The target was a polyketide cyclase from an Acidobacteriota bacterium, possibly a single domain of the full protein. The binder was a 116-residue nanobody (VHH), numbered sequentially rather than by an antibody scheme.

Target sequence: MSVDIDAPTERVWGVMRDVERWHEWTASITSVTRVDHGPLAIGSRARVRQPKLLPAEFIVTELEENTGFTWVTLSPGVTATARHSVEPIPGGTRATLSVQFDGLAAPIVAWMTRNLNDRYLALEAAGLKKRSEALSGAS

Starting nanobody: QVQLQESGGGLVQPGGSLRLSCAASGDTSNILVRGWYRQSPGKQRELVATISRSGSTSHVYSVKGRFTISRENAKNAWYLQMNSLKPEDTGVYYCHAISFGRPESWGQGTQVTVSS

Computed backbone of the complex, before any changes:
Amino acid sequence: MSVDIDAPTERVWGVMRDVERWHEWTASITSVTRVDHGPLAIGSRARVRQPKLLPAEFIVTELEENTGFTWVTLSPGVTATARHSVEPIPGGTRATLSVQFDGLAAPIVAWMTRNLNDRYLALEAAGLKKRSEALSGAS
Amino acid sequence: QVQLQESGGGLVQPGGSLRLSCAASGDTSNILVRGWYRQSPGKQRELVATISRSGSTSHVYSVKGRFTISRENAKNAWYLQMNSLKPEDTGVYYCHAISFGRPESWGQGTQVTVSS
Repeated sequence: MSVDIDAPTERVWGVMRDVERWHEWTASITSVTRVDHGPLAIGSRARVRQPKLLPAEFIVTELEENTGFTWVTLSPGVTATARHSVEPIPGGTRATLSVQFDGLAAPIVAWMTRNLNDRYLALEAAGLKKRSEALSGAS
Repeated sequence: QVQLQESGGGLVQPGGSLRLSCAASGDTSNILVRGWYRQSPGKQRELVATISRSGSTSHVYSVKGRFTISRENAKNAWYLQMNSLKPEDTGVYYCHAISFGRPESWGQGTQVTVSS
């Protein structure tokens, strides 16, 4: 899922990487609680709570400043990979958000939760756009 | 289940190089993310570098330009080339794997010491 945002890439990235504040701009997130301190980096771990989903612990496996990050669940049976990226475009930033399920239970989990995951990605994309555009002062 | 074994650690002078190797065995077809952690004296274990299934790599800022992760799928192995080593790189280095729907896997660790 992609969204075009009328804000500089560095601003959108700043909103995206500040994961403990996601609950402020998307209803898809109840809370994100980091177990580490300092800037988000590879190896950062966080407990994520979402409505109608079990809490999950994620670990950041990829991160490049002003480009994006990937984090992965540490759970038996199924692995969720959530990718978050930003890229400059004329007049703003394109953010791309995705989730992929892998593992023996992944087809069942993906099918059972497909509507919820699609809604949550849409809420996240829309919230990121609104938050980033408000902070940039664009008019 | 995946078993991981590191090799290639040792004592090296500042500015020197080492190449760490991780050999994976067991159910290696399901590895999603391959990585290297290190634990420096008095610090928590930290993720140093990753390589994804597609070959995309990521490195912690403190080692960018000096360390390079790579893999050799035919041997179920991945490597950490460490150049321009500094005393702060001293620690125990662990290979690490995330497999689909399974707990993460760890090697036993290999000591890297950077000292004159």

The site spanned several strands and adjoining loops of the target, with hydrophobic I42, I59 and L74 among polar T61 and T79 and charged R45, E62, E64 and D102. The nanobody approached it with all three CDRs and part of its framework. All structures and outcomes described here were computed, with effects judged at the modelled interface, and none was measured.

## Variant 1: R102T

R102T was predicted to weaken binding sharply relative to the starting design. This CDR3 arginine had only grazed target S75, yet the variant could not be placed reliably on the target. So marginal a contact did not explain the loss.

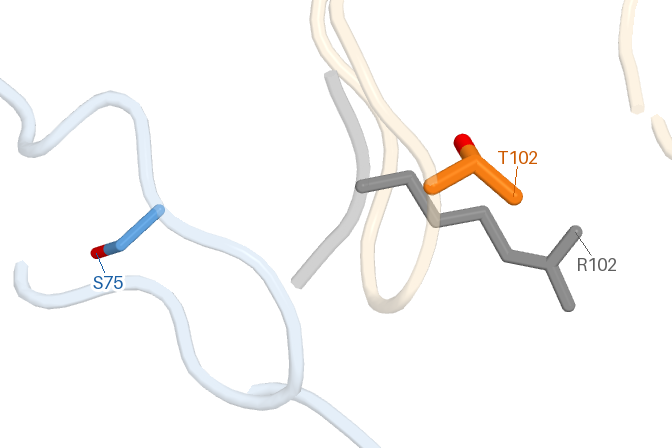
R102T near target S75, overlaid on the earlier pose, with the old side chain gray, the new one orange and target residues blue. Only one of the repeated predictions is pictured each time, with dashes for its possible hydrogen bonds; only those that persist from model to model count as bonds in the text.

## Variant 2: L32I+V33A

Predicted affinity fell steeply with L32I+V33A. In CDR1, L32 had brushed target V72, T79 and T81, while V33 had rested against target T61. No dependable binding arrangement remained. Alanine may have been too short to cover T61, although the two swaps were not separated.

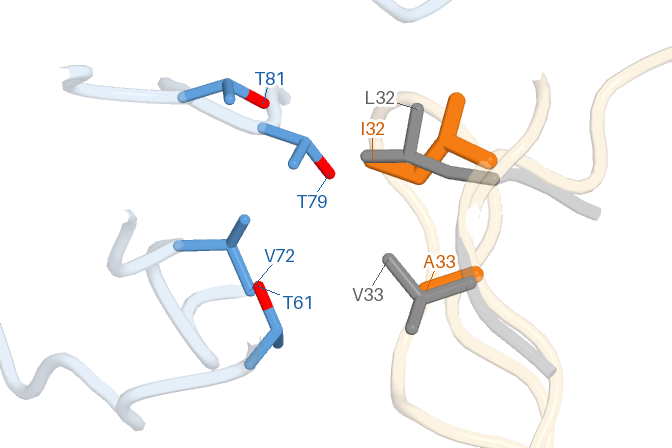
L32I+V33A with target T61, V72, T79 and T81.

## Variant 3: G101P

G101P was predicted to be deleterious. The backbone of G101, in CDR3, had hydrogen-bonded to target T79, and the variant's placement was uncertain. Proline lacks an amide hydrogen and restricts the backbone, either of which could have disrupted that bond.

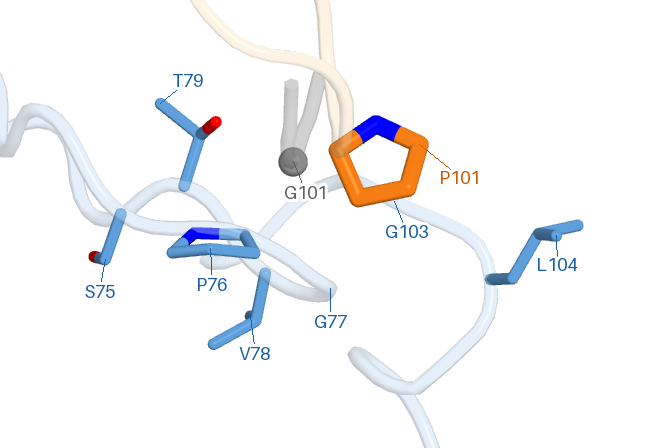
G101P overlaid on the earlier pose, near target G77, V78 and T79.

## Variant 4: V33S+T50Y

For V33S+T50Y, predicted binding was much weaker. Both original residues had lain against target T61, and T50 in CDR2 had also hydrogen-bonded to its backbone. The model found no convincing complex. Lost hydrophobic contact at 33, crowding by tyrosine at 50, or both may have been responsible.

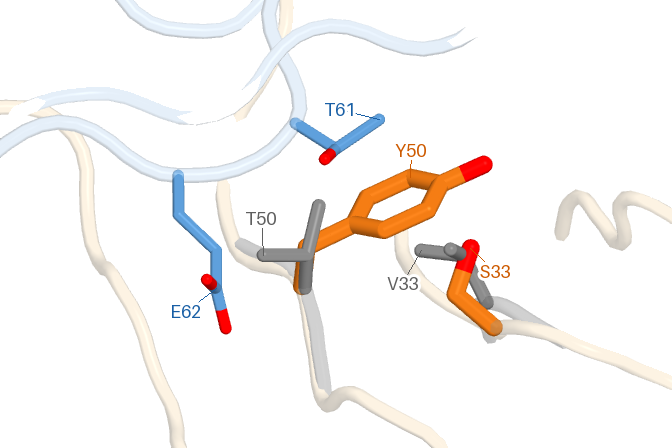
V33S+T50Y overlaid on the earlier pose, beside target T61 and E62.

## Variant 5: F100K

F100K was predicted to strengthen binding and became the best design so far. In CDR3, phenylalanine had contacted target D102, whereas lysine lay against both D102 and T79. A flexible, positive side chain plausibly suited the acidic neighbor better, although no salt bridge appeared.

The nanobody also shifted. Its L32 settled against target T61 and V72, and its S52 replaced S56 as a hydrogen-bond partner of target E62, so the benefit may have been partly indirect.

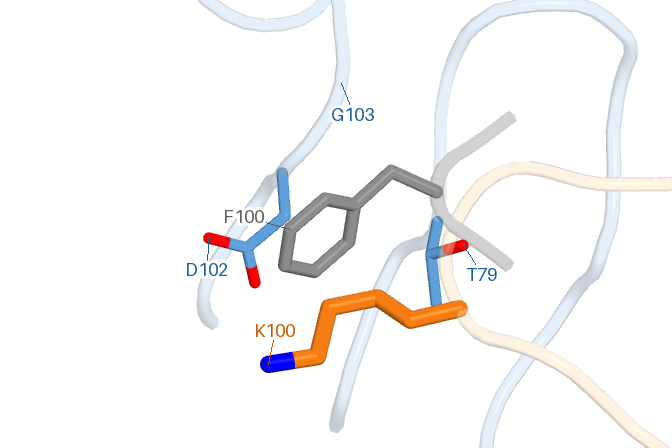
F100K with target T79, D102 and G103.

## Variant 6: S52I+K100L

On the F100K background, S52I+K100L was predicted to be highly damaging. S52 in CDR2 had touched target I42 and hydrogen-bonded to E62, while K100 had met target T79 and D102. No reliable placement was obtained. Each swap put a hydrocarbon beside a target carboxylate, a likely mismatch in either place.

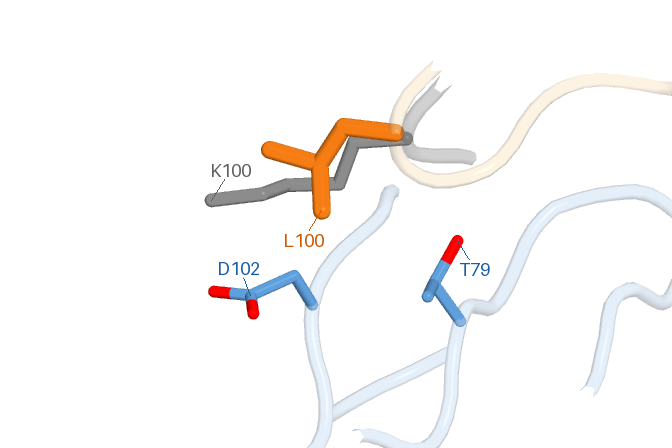
K100L overlaid on the earlier pose, with target T79 and D102.

## Variant 7: G101R

Predicted binding became far weaker with G101R. Arginine made no persistent target contact, and the backbone hydrogen bond to target T79 disappeared. Nanobody L32 also lost target V72, and H96 lost a hydrogen bond to target R45. Together with G101P, this suggested that the loop relied on glycine's small size or backbone freedom.

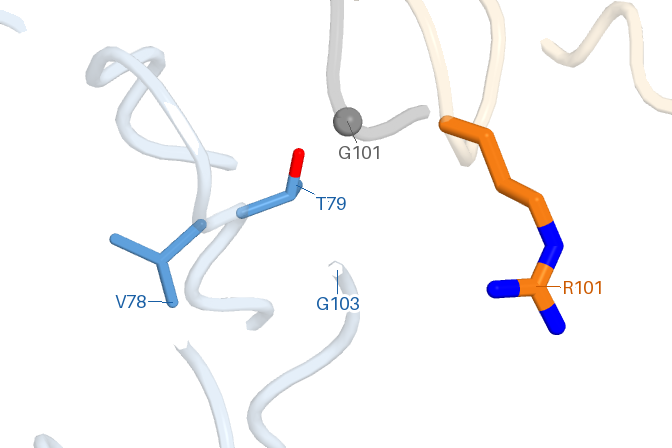
G101R with target V78, T79 and G103.

## Variant 8: S52N+K100R

S52N+K100R was predicted to be neutral, and the F100K design was retained. N52 still touched target I42 but hydrogen-bonded to the T61 backbone instead of E62. R100 formed a salt bridge with target D102 but no longer lay against T79, and nanobody S54 lost both its hydrogen bonds to target E62. The gains and losses may have cancelled.

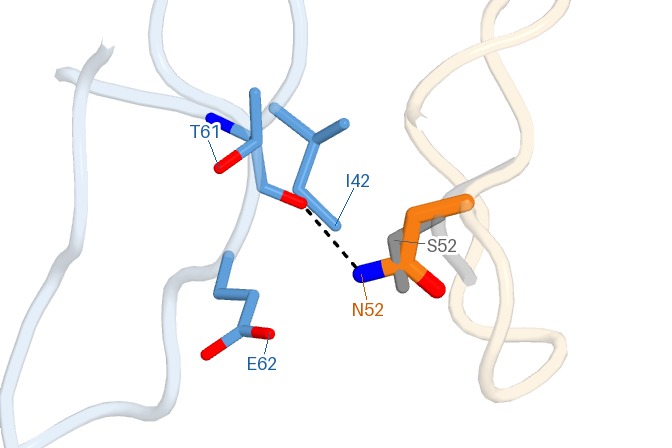
S52N with target I42, T61 and E62.

## Variant 9: S52T

S52T alone caused a large fall in predicted affinity. Threonine kept the contact with target I42 but lost the hydrogen bond to E62. Nanobody S54 also lost its backbone bond to E62, and L32 left target T61 and V72. Because the larger asparagine had been accommodated alongside K100R, branching near the backbone seemed a likelier problem than size alone.

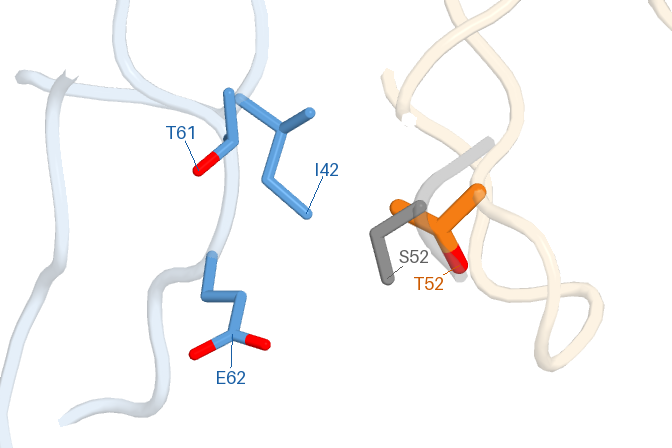
S52T with target I42, T61 and E62.

## Variant 10: S54N+S58T

The CDR2 pair S54N+S58T was predicted to weaken binding greatly. S54 had bonded to target E62 through both backbone and side chain, whereas N54 made no lasting contact. T58, like the serine before it, only skimmed target A41 and I42. Nanobody S52 also lost its bond to E62, and nanobody E104 came close to the like-charged target E57. Both changes could have contributed, but neither swap could be singled out.

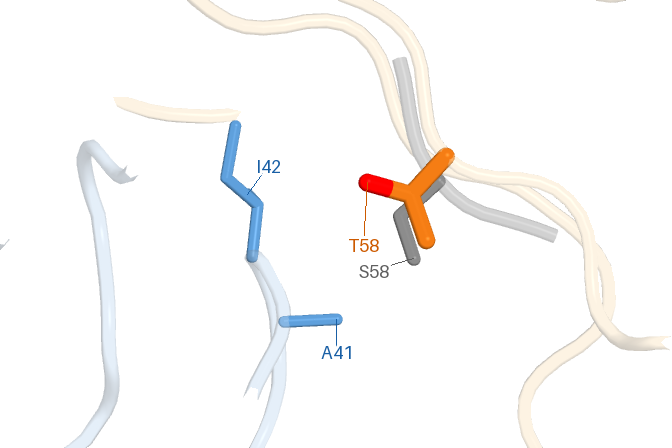
S58T with target A41 and I42.

## Variant 11: S52E+R102H

With S52E+R102H, predicted binding was much weaker. S52 had bonded to target E62, while R102 had only brushed target L74, and the variant had no well-defined position on the target. Glutamate could have repelled E62. However, R102T alone had been very damaging in the predictions, so the histidine may also have mattered.

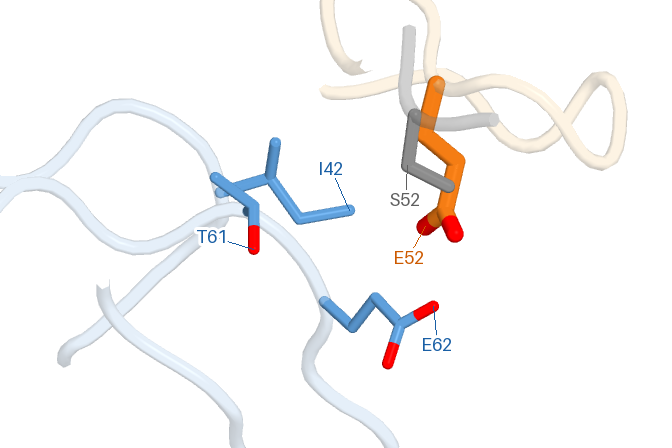
S52E with target I42, T61 and E62.

## Variant 12: S54K

S54K left predicted affinity essentially unchanged and was not carried forward. Lysine preserved the backbone hydrogen bond to target E62 and lay against that residue in place of serine's side-chain bond. The hydroxyl therefore appeared replaceable, while the added charge produced no salt bridge.

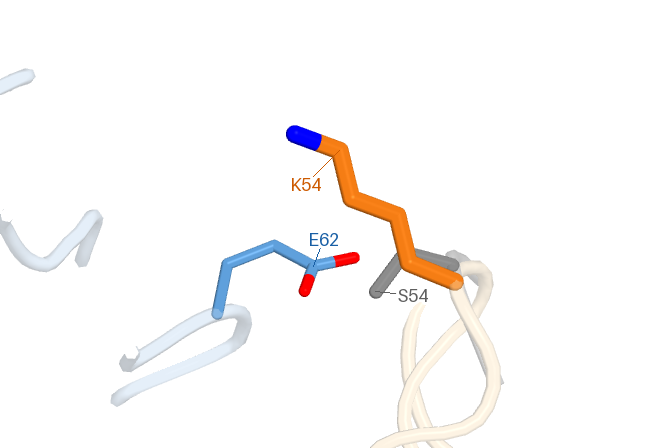
S54K with target E62.

## Variant 13: L32S+S52W

L32S+S52W was predicted to be strongly deleterious. L32 had covered target T61 and V72, and S52 had contacted target I42 and E62. The complex could no longer be modelled with confidence. Serine probably offered too little hydrophobic surface at 32, and tryptophan may have overfilled position 52, but their contributions were unresolved.

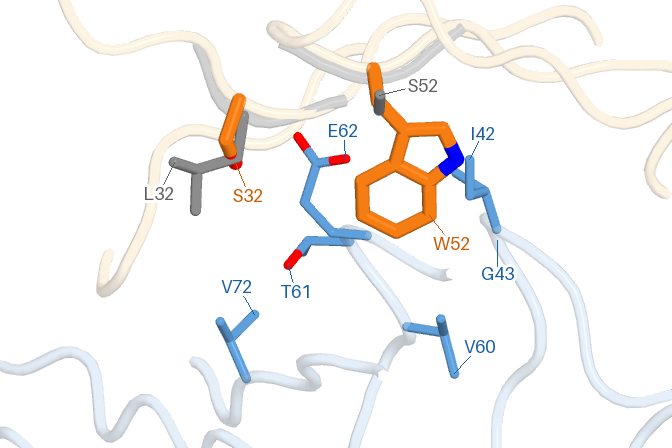
L32S+S52W overlaid on the earlier pose, with target I42, T61, E62 and V72.

## Variant 14: S58N+I98L

Predicted affinity rose with S58N+I98L, which joined F100K in the best design so far. Where S58 had scarcely reached target A41 and I42, N58 nestled against both and hydrogen-bonded to the I42 backbone, presumably helped by its longer polar side chain. In CDR3, L98 contacted target L74, whereas I98 had contacted I59. Nanobody E104 also gained contact with L74, while V33 lost target I42. Either swap could have supplied the benefit.

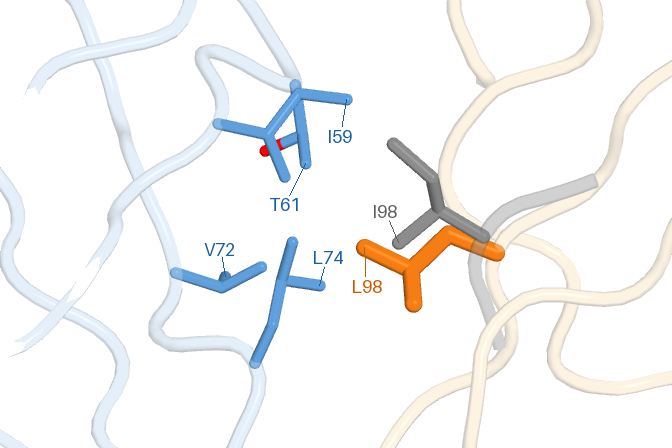
I98L with target I59, T61, V72 and L74.

## Variant 15: T50M+S56R

Adding T50M+S56R was predicted to be advantageous, and both CDR2 swaps were kept. T50 had by then been touching target I42 and hydrogen-bonding to its backbone. Methionine gave up that bond but lay across both I42 and G43. S56 had only grazed I42, whereas R56 reached target E64 and formed a salt bridge.

Nanobody S52 moved its packing from target I42 to E62, and H96 lost its bond to target R45. Broader nonpolar contact and the new charge pair plausibly outweighed these losses, though the swaps were tested only together.

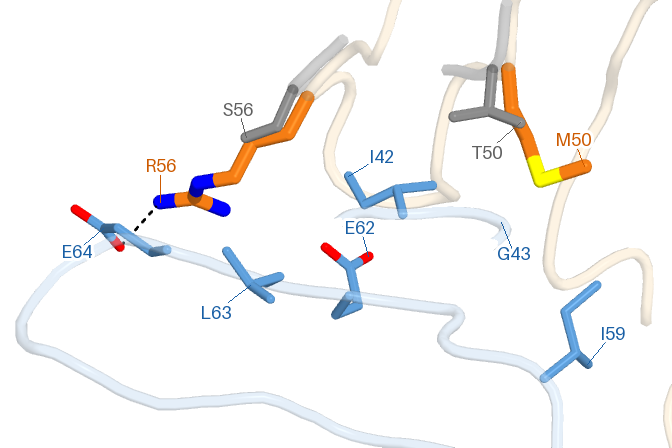
T50M+S56R with target I42, G43, E62 and E64.

## Final design and target preferences

Variant 15 was the best design overall, carrying T50M+S56R+S58N+I98L+F100K. Its predicted binding was much stronger than that of the starting nanobody, and its interface was modelled with confidence.

Final nanobody: QVQLQESGGGLVQPGGSLRLSCAASGDTSNILVRGWYRQSPGKQRELVAMISRSGRTNHVYSVKGRFTISRENAKNAWYLQMNSLKPEDTGVYYCHALSKGRPESWGQGTQVTVSS

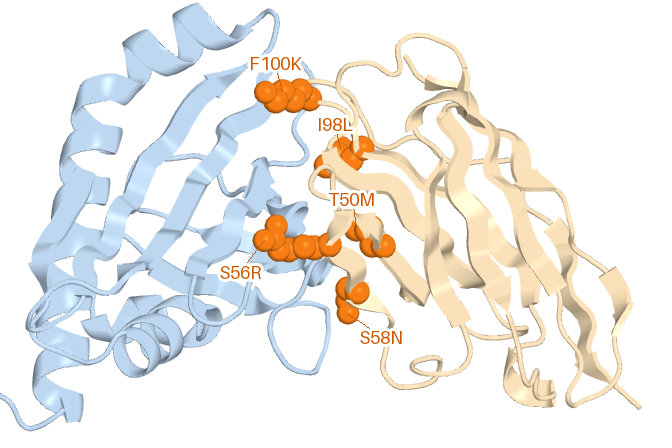
The final complex, with the target pale blue, the nanobody pale orange and side chains that differ from the start as orange spheres.

The predictions favored positive side chains facing the acidic parts of the site: lysine at nanobody position 100 by target D102, and arginine at 56 by target E64. Target E62 was instead held by hydrogen bonds from S52, S54 and the backbone of R53. Serine suited position 52, with asparagine tolerated alongside K100R, and position 54 accepted serine or lysine.

Aliphatic side chains were favored elsewhere, with nanobody L32 on target T61 and V72, V33 on T61, M50 on I42 and G43, and L98 on L74. Nanobody N58 bonded to the target I42 backbone, G101 bonded to target T79, and Y37 and E104 engaged target R45. Of the retained swaps, only F100K was assessed alone.

The predictions argued against replacing G101 or R102, despite the arginine's sparse contacts, and against threonine at 52. With less certainty, because the swaps came in pairs, they also disfavored hydrophobic or acidic residues at 52, smaller side chains at 32 or 33, tyrosine at 50, leucine at 100, and asparagine at 54 combined with threonine at 58.